# A minibinder interface on a Paracoccus gene transfer agent family protein

The target is a gene transfer agent family protein from Paracoccus, and the chain used here may be just one domain of it. Its binding site combines strands near the N-terminus, a neighboring helical surface and a loop rich in proline and acidic residues.

Target sequence: MMEALVLIWPGGEHAFRLPLAQLELLQQKTEAGPEFLLNRINLGQWAATDLFETVRAGLIGGGLSAVEAQARVMAAFDRHPLIEFKVPAQAILGHALYGPPDDPVGEPGPVTPTPENSEKTDSGSSAPSTASQPPLA

Starting minibinder, 94 residues: MTAEELLRELDRVELAPDPRVEQILENLKDGIREAQVPQQAYDLLVFSIKRLRRYYRAALGLPGPPPELRELAERYRRENLPDYEEMKARARRR

Predicted structure:
């Protein structure tokens, strides 16, 4: 279970997390997988619902009830310009895709400062390398 | 360190001459300019480093971007977010 991302955003300071159930809901609501969604947000090609649903789903995954998350995000969107939710949405998706931003800098996943000590070799071990980055031969 | 200084330091890091790497860097710079608080910029910087590492490994056959990029992220955090762990603990009370 991945630790939640704590963000300061226009609606306050909350924990955010996108476990599988919330990623599925987000994909249904935005019609985009999370990496595609992040990319279109990065390019300024987002719909308001892209930002809204990312923040809402993140709050639910972070511990709020669906009713409270809906109310809080609606109130924030009503009081702040939409652009202020772009970076929070990017951070929420980045956390889901790449893990917590505050894991030790210099320990990028299973790669260590001693590269020859990799658990992952061409010996065929399915070490916990990410699903999106299979080891190269 | 200010956001403007961070942007200048990013321009000094020598990254692979690859269109995807350049796009990731430009997206990061946009996010830094748009960040409302330093925590937002720091989070995006770290996520971009992780995204670059994945791309370097998958497409360029390299272990990751230069260590100067991680060092820059650590410097930014030290100078702008000295109580970062306490900030996380505070929000976790929910």
């Amino acid at each position: 279970m991945m630790e939640a991302l704590v963000l300061i955003w226009p609606g306050g300071e909350h924990a955010f997390r996108l476990p599988l159930a919330q990623l599925e809901l987000l994909q249904q609501k935005t019609e985009a997988g999370p990496e595609f969604l992040l990319n279109r947000i990065n390019l300024g090609q987002w719909a308001a619902t892209d930002l809204f649903e990312t923040v809402r789903a993140g709050l639910i995954g972070g511990g709020l009830s669906a009713v409270e998350a809906q109310a809080r995000v609606m109130a924030a969107f009503d009081r702040h310009p939409l652009i202020e939710f772009k970076v929070p949405a990017q951070a929420i998706l980045g956390h889901a895709l790449y893990g917590p931003p505050d894991d030790p800098v210099g320990e990028p996943g299973p790669v260590t400062p001693t590269p020859e000590n990799s658990e992952k070799t061409d010996s065929g071990s399915s070490a916990p390398s990410t699903a999106s980055q299979p080891p190269l031969a | 360190m200010t956001a403007e200084e961070l942007l200048r330091e990013l321009d000094r890091v020598e990254l692979a001459p690859d269109p995807r790497v350049e796009q990731i860097l430009e997206n990061l710079k946009d996010g830094i300019r748009e960040a409302q608080v330093p925590q937002q910029a720091y989070d995006l910087l770290v996520f971009s480093i992780k995204r670059l590492r994945r791309y370097y490994r998958a497409a360029l056959g390299l272990p990751g971007p230069p260590p100067e990029l991680r060092e820059l992220a650590e410097r930014y955090r030290r100078e702008n977010l000295p109580d970062y762990e306490e900030m996380k603990a505070r929000a976790r009370r929910r």

Every structure and outcome below is computed, so the verdicts reflect predicted interface quality and not measured affinity.

In the starting model, binder helix 3 runs from the target strand at V6 and I8, across the helix bearing V87 and Y98, to the loop at P101. Binder helix 2 and the loop after it meet target N42, E84 and K86, while helices 4 and 5 add outlying contacts. Each design is built from, and compared with, the best one so far, called the reference.

## Helix 3 and the target's P101–D102 loop

Q40I, in binder helix 3, is predicted to be strongly deleterious. The glutamine hydrogen-bonds to the backbone of target I8 and rests against V87; with isoleucine, the binder cannot be placed reliably. An isoleucine side chain cannot form that bond, which may contribute, but there are no dependable new contacts to inspect. The starting design remains the reference.

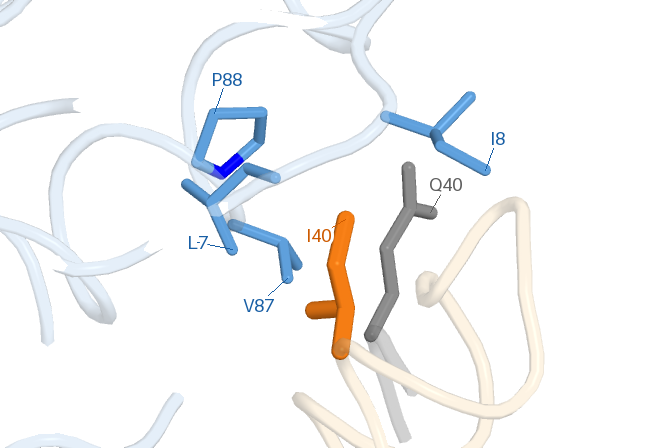
Binder Q40I, with the old side chain in gray, the new one in orange and target L7, I8, V87 and P88 in blue. Throughout, dashed lines are the polar contacts of just the one model drawn; the discussion ignores those that don't recur across predictions.

With V46A, the modelled interface improves greatly. Both valine and alanine at this helix 3 position contact target P101, and binder K88 stops leaning on target D102. The contacts alone do not explain the gain, though a smaller side chain may let the helix settle more comfortably against the rigid proline ring. This design becomes the reference.

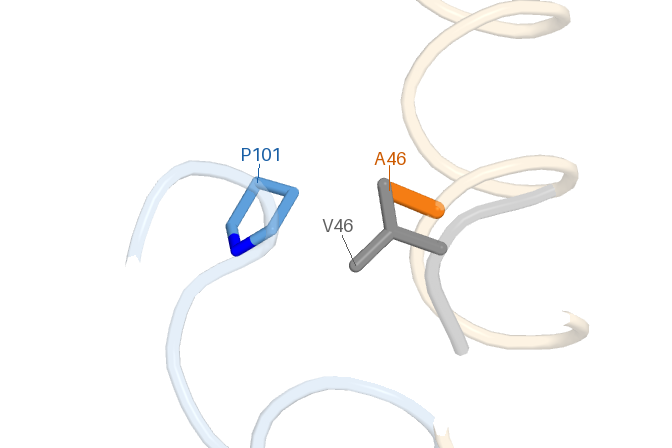
Binder V46A beside target P101.

R51K outperforms the reference in silico. Arginine, on helix 3, hydrogen-bonds to target N39 and lies against Y98, whereas lysine keeps only the tyrosine contact. Elsewhere, binder Q39 now touches target L7, and binder R92 regains the salt bridge to target E3 seen in the starting model. Lysine retains the charge with a smaller tip, perhaps allowing a better overall fit despite the lost hydrogen bond. The reference is now V46A/R51K.

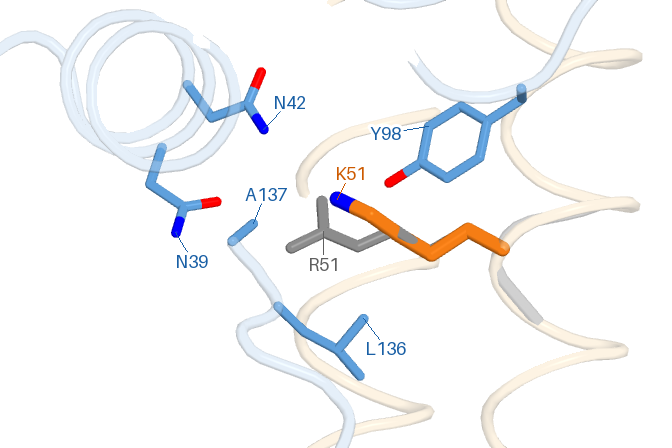
Binder R51K, with the old binder laid onto the new pose, near target N39, N42 and Y98.

E85Y, on helix 5, is expected to reduce affinity sharply. The glutamate sits near the similarly charged target D102, and tyrosine removes that pairing without finding a stable contact of its own. Binder F47 and R54 both lose touch with target Y98. Any relief of charge repulsion seems to be outweighed by this disturbance along helix 3, and E85 stays.

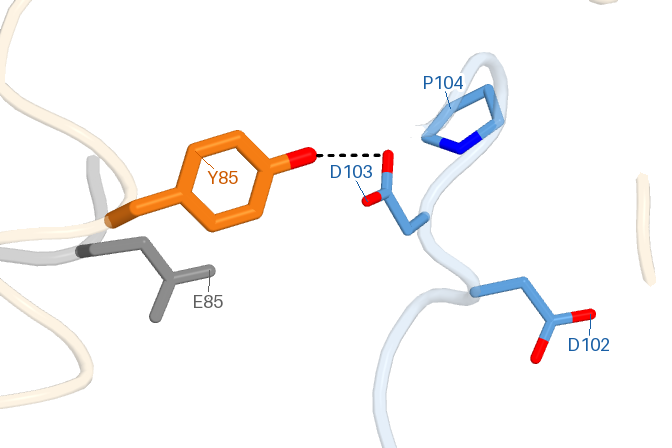
Binder E85Y alongside target D102, D103 and P104.

## Around target Y98

R54M is predicted to be neutral. Methionine lies against target Y98 just as arginine does, which suggests that this helix 3 contact needs no positive charge. Binder E85 also ceases to sit close to target D102, with no evident benefit. The reference is unchanged.

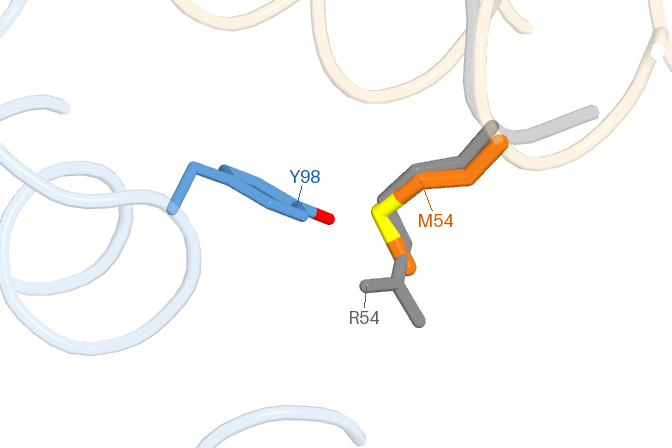
Binder R54M next to target Y98.

The modelled interface deteriorates severely with F47Y. From the middle of helix 3, phenylalanine touches target A91, G94, H95, Y98 and P101. Tyrosine keeps G94 and Y98 and reaches target L38, but gives up A91, H95 and P101. A glycine in a helix leaves a shallow hollow that suits an aromatic ring, and the added hydroxyl probably prevents the ring from seating in the same way. F47 is retained.

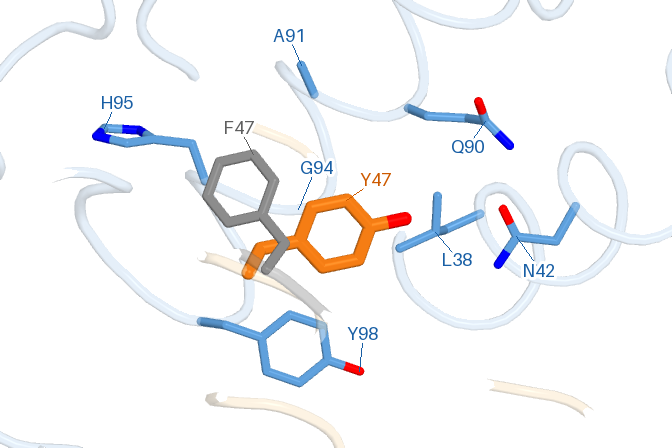
Binder F47Y among target L38, A91, G94, H95 and Y98.

## Helix 2 and the loop that follows

A35V, in the binder loop before helix 3, underperforms by a wide margin in silico. Either side chain only grazes target V87, but with valine the binder shifts on the target. Binder Y42 gains a contact with target P101, while binder L44 and R54 separate from target Q90 and Y98, respectively. The branched side chain may alter the loop and so reposition the helix. The reference keeps alanine.

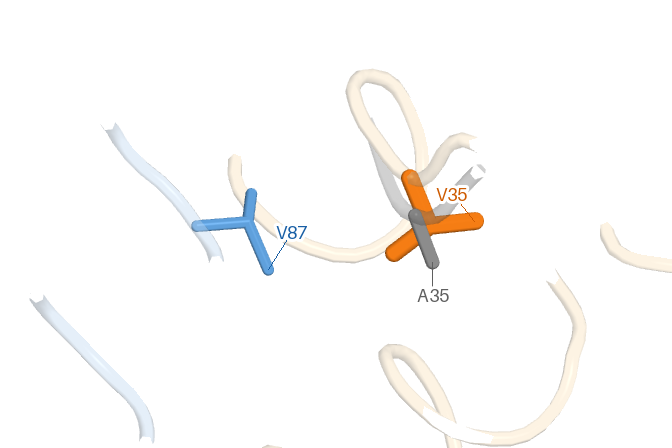
Binder A35V near target V87.

R20Y leaves predicted affinity about where it was. The arginine, on helix 2, touches target L136; tyrosine contacts both L136 and A137 and hydrogen-bonds to their backbone, and the binder's placement shifts. These residues form the very end of the target chain, which is probably mobile, so extra contacts there may be worth little. The substitution is not carried forward.

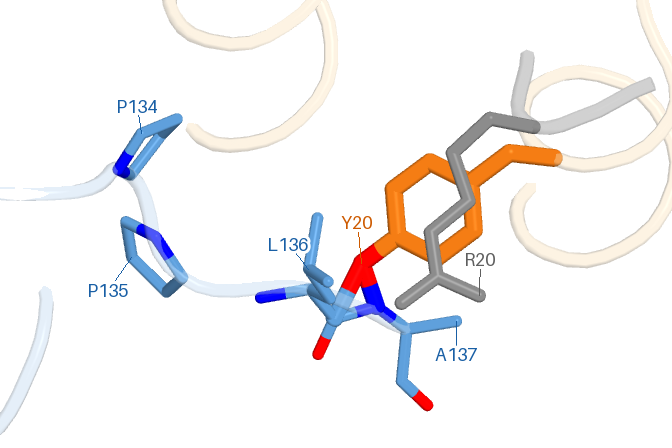
Binder R20Y with target P134, P135, L136 and A137.

E34A is predicted to be harmful. At the end of helix 2, glutamate lies along target K86 and forms a salt bridge with it. Alanine does neither and only brushes target V87. The loss of a complementary charge, and of the side-chain length needed to reach the lysine, is the likely cost. E34 stays.

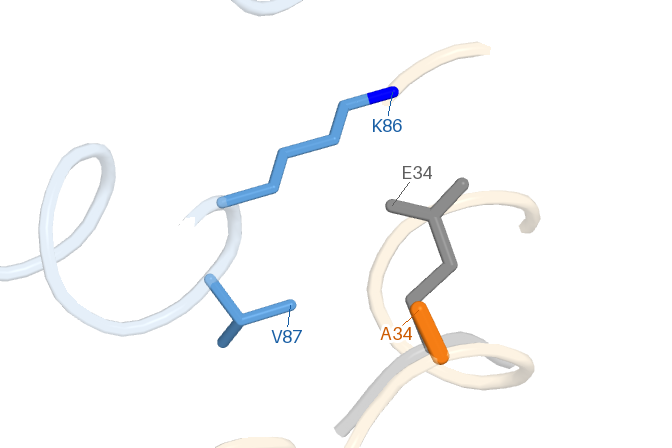
Binder E34A beside target K86 and V87.

## The far end of helix 3, and helix 4

R54H performs on a par with the reference in silico. Arginine contacts target Y98, whereas histidine has no persistent partner on the target. Taken with the methionine result, this suggests that binder position 54 contributes little, even though it borders a central target residue. Arginine is kept.

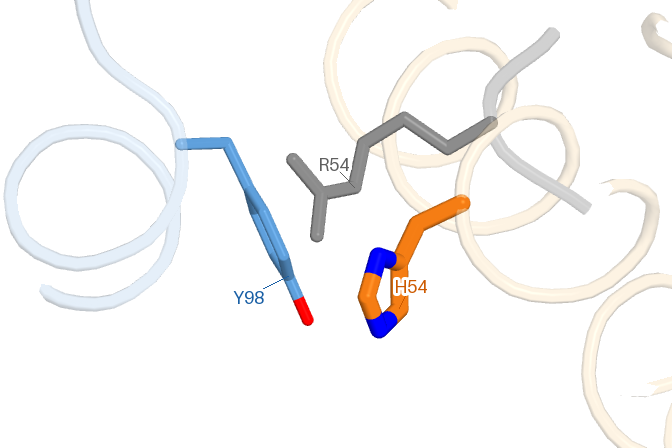
Binder R54H near target Y98.

R70K is predicted to be harmless. The arginine on helix 4 rests against target V105, while lysine only skims V105 and E107. The charge is conserved beside an acidic loop, and the looser contact appears too peripheral to matter. The reference stands.

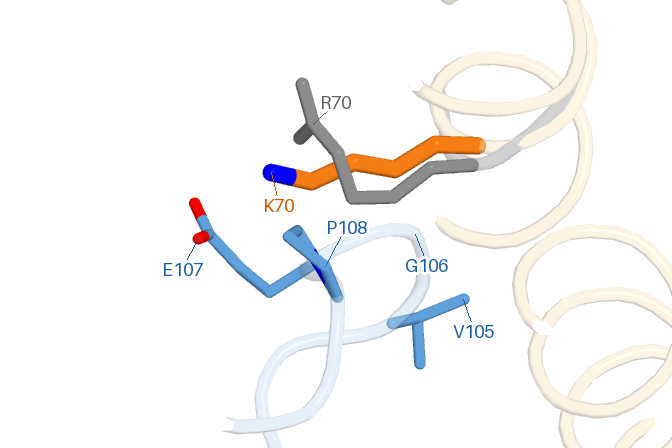
Binder R70K alongside target V105, G106, E107 and P108.

## The target's N-terminal strand and C-terminal tail

Q40I, now made on the V46A/R51K background, again underperforms severely in silico. The reference glutamine bonds to the target I8 backbone and touches V87, and the isoleucine design once more yields no trustworthy binding arrangement. The gains farther along helix 3 evidently cannot compensate, and Q40 is retained.

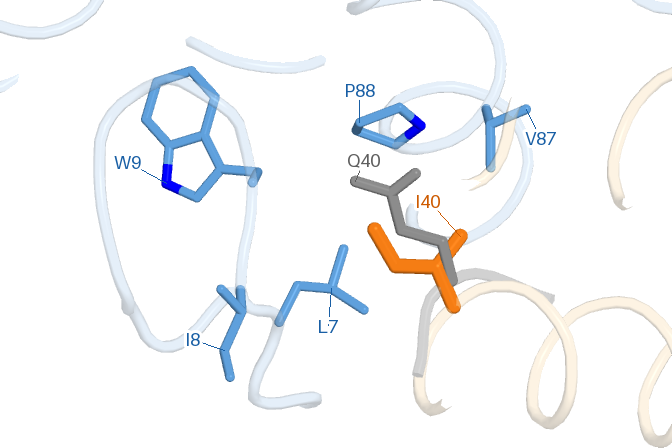
Binder Q40I with target L7, I8, W9, V87 and P88.

With R20M, the modelled interface is about as good as before. Methionine gives up the arginine's contact with target L136 and makes no lasting replacement. Neither adding nor removing contacts with the target's tail makes an appreciable difference, so binder position 20 appears permissive. The reference keeps arginine.

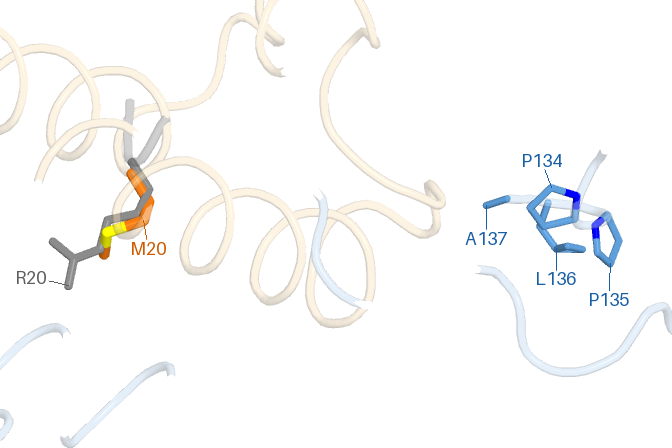
Binder R20M near target P134, P135, L136 and A137.

Q40W is expected to reduce affinity greatly. Tryptophan preserves the hydrogen bond to the target I8 backbone and the contact with V87, and it also reaches P88. However, binder V37 loses touch with target I8, and binder K50 loses its hydrogen bond to the target Y98 backbone. The bulky ring seems to fit only at the expense of other contacts, so position 40 probably needs a slender shape as well as hydrogen bonding. Glutamine stays.

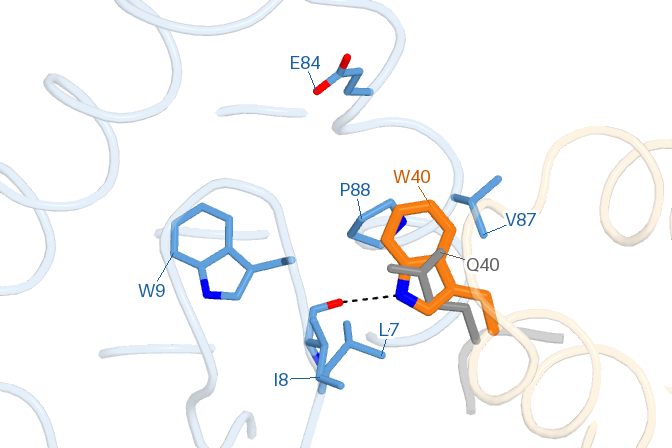
Binder Q40W among target I8, W9, E84, V87 and P88.

## Loop contacts on either side of the site

A46S is predicted to be neutral. Serine maintains the alanine's contact with target P101 and adds a hydrogen bond to that residue's backbone, while binder R53 comes to lie against target E107. The new bond may only repay the cost of taking a hydroxyl out of water. With alanine and serine level, and valine well behind alanine, small size looks like the important property here. The reference keeps A46.

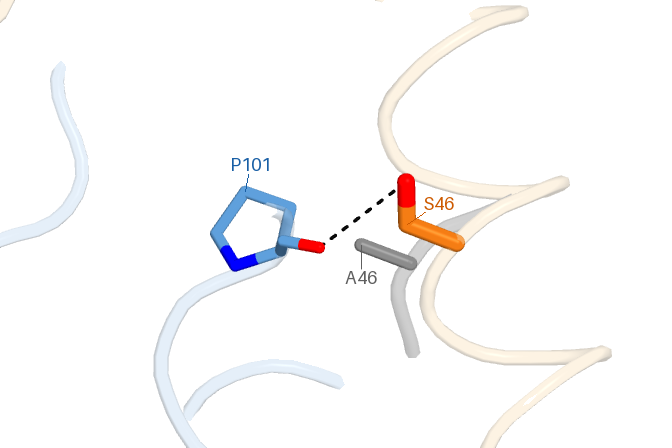
Binder A46S beside target P101.

A35E is predicted to be highly deleterious. Alanine makes only glancing contact with target V87, yet with glutamate the complex has no reliable predicted arrangement. The contacts cannot show why. Since nonpolar valine and charged glutamate both fare badly, this binder loop position may be limited by space or backbone geometry. Alanine is retained.

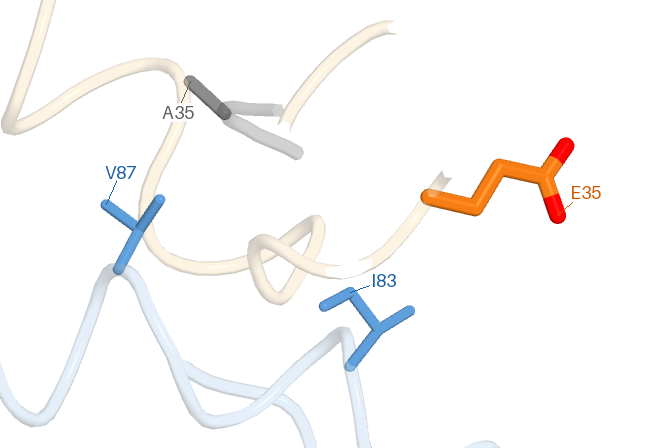
Binder A35E, with the variant laid onto the earlier design's pose, near target I83 and V87.

P67L has no appreciable effect on predicted affinity. Neither proline nor leucine at this helix 4 position engages the target consistently, so the exchange leaves little to gain or lose at the interface. It is not adopted.

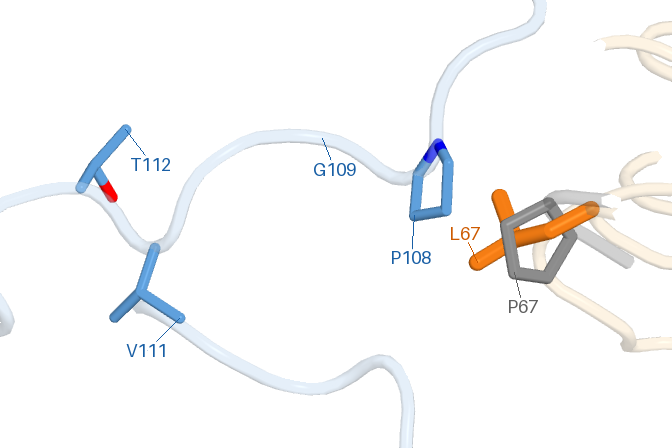
Binder P67L with target P108, G109, V111 and T112.

## The entry to helix 3

The modelled interface deteriorates with Q36V. Glutamine extends from the binder loop to target E84, while valine has no sustained target contact. A short, nonpolar side chain is probably a poor match for this acidic neighbor, and its branching may also constrain the loop. Q36 stays.

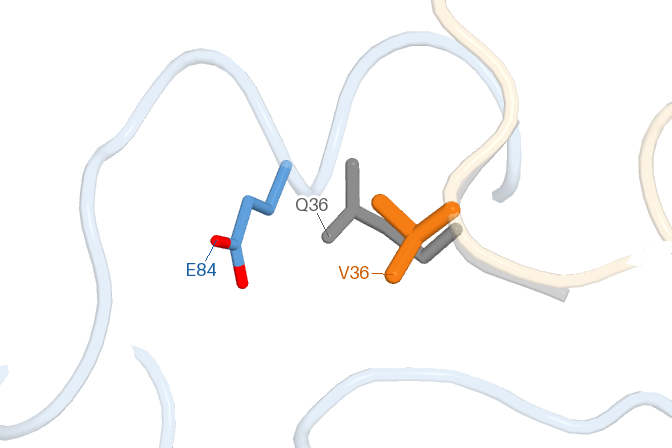
Binder Q36V next to target E84.

Q39N is expected to enhance affinity. Asparagine keeps the glutamine's hydrogen bonds to the backbone of target V6 and I8 and its contact with L7, and it also nestles against I8. Binder Q40 now reaches target P88, binder L44 reaches target A91, and binder K88 forms a salt bridge with target E3, although binder Y84 leaves target D102. The same amide on a shorter side chain plausibly draws helix 3 closer to the target. This substitution is carried forward.

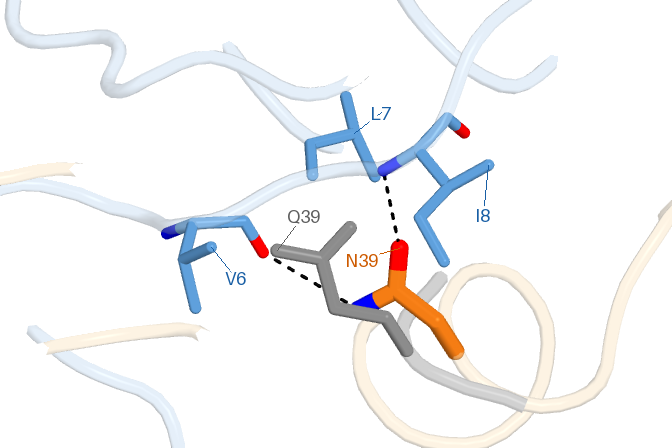
Binder Q39N alongside target V6, L7 and I8.

## The interface as a whole

The best design overall is Q39N/V46A/R51K. It far outperforms the starting design in silico, and its interface is predicted with confidence.

Final sequence: MTAEELLRELDRVELAPDPRVEQILENLKDGIREAQVPNQAYDLLAFSIKKLRRYYRAALGLPGPPPELRELAERYRRENLPDYEEMKARARRR

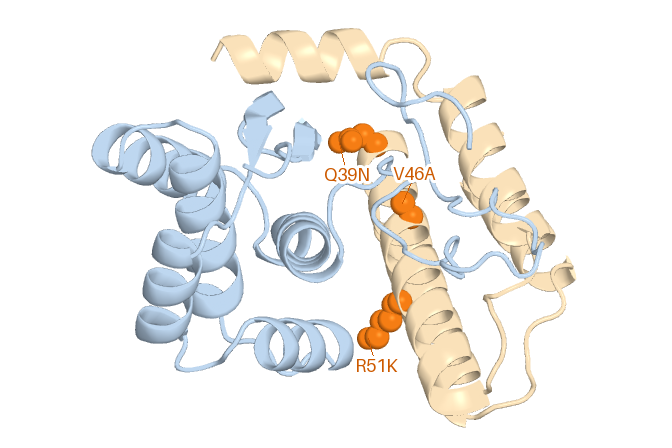
The whole final complex, with the target in pale blue, the binder in pale orange and the side chains of Q39N/V46A/R51K as orange spheres.

The predictions favor a binder whose helix 3 joins polar recognition of the target's strand to nonpolar contact with its helix. At the strand, binder N39 and Q40 supply hydrogen bonds to the target backbone. The shorter amide is preferred at 39, and glutamine at 40 does far better than isoleucine or tryptophan. Farther along, binder L44 covers target V87, Q90 and A91, and binder F47 sits against target A91, G94 and Y98, where a ring without a hydroxyl is strongly preferred. Binder K50 bonds to the backbone of target Y98 and P100, though its importance, like that of binder L44, is inferred from the model and untested by substitution.

Compact side chains are favored at several binder positions: alanine or serine at 46, facing target P101; alanine at 35 in the loop; and lysine over arginine at 51, beside target Y98. At the rim, the predictions favor longer polar residues, with binder E34 pairing with target K86 and binder Q36 hydrogen-bonding to target E84. Basic residues on binder helix 5 complement target E3, E13 and D102 in the final model, while binder positions 20, 54, 67 and 70 tolerate the substitutions tried.

The changes to avoid, on these predictions, are larger side chains at binder positions 35 and 46, branched or bulky hydrophobic residues at 40, short nonpolar residues at 34 and 36, and tyrosine at 47 or 85. An extra hydrogen bond or the removal of a like-charge pairing does not by itself improve a design; the predictions appear to favor substitutions that keep helix 3 well seated from target I8 to P101.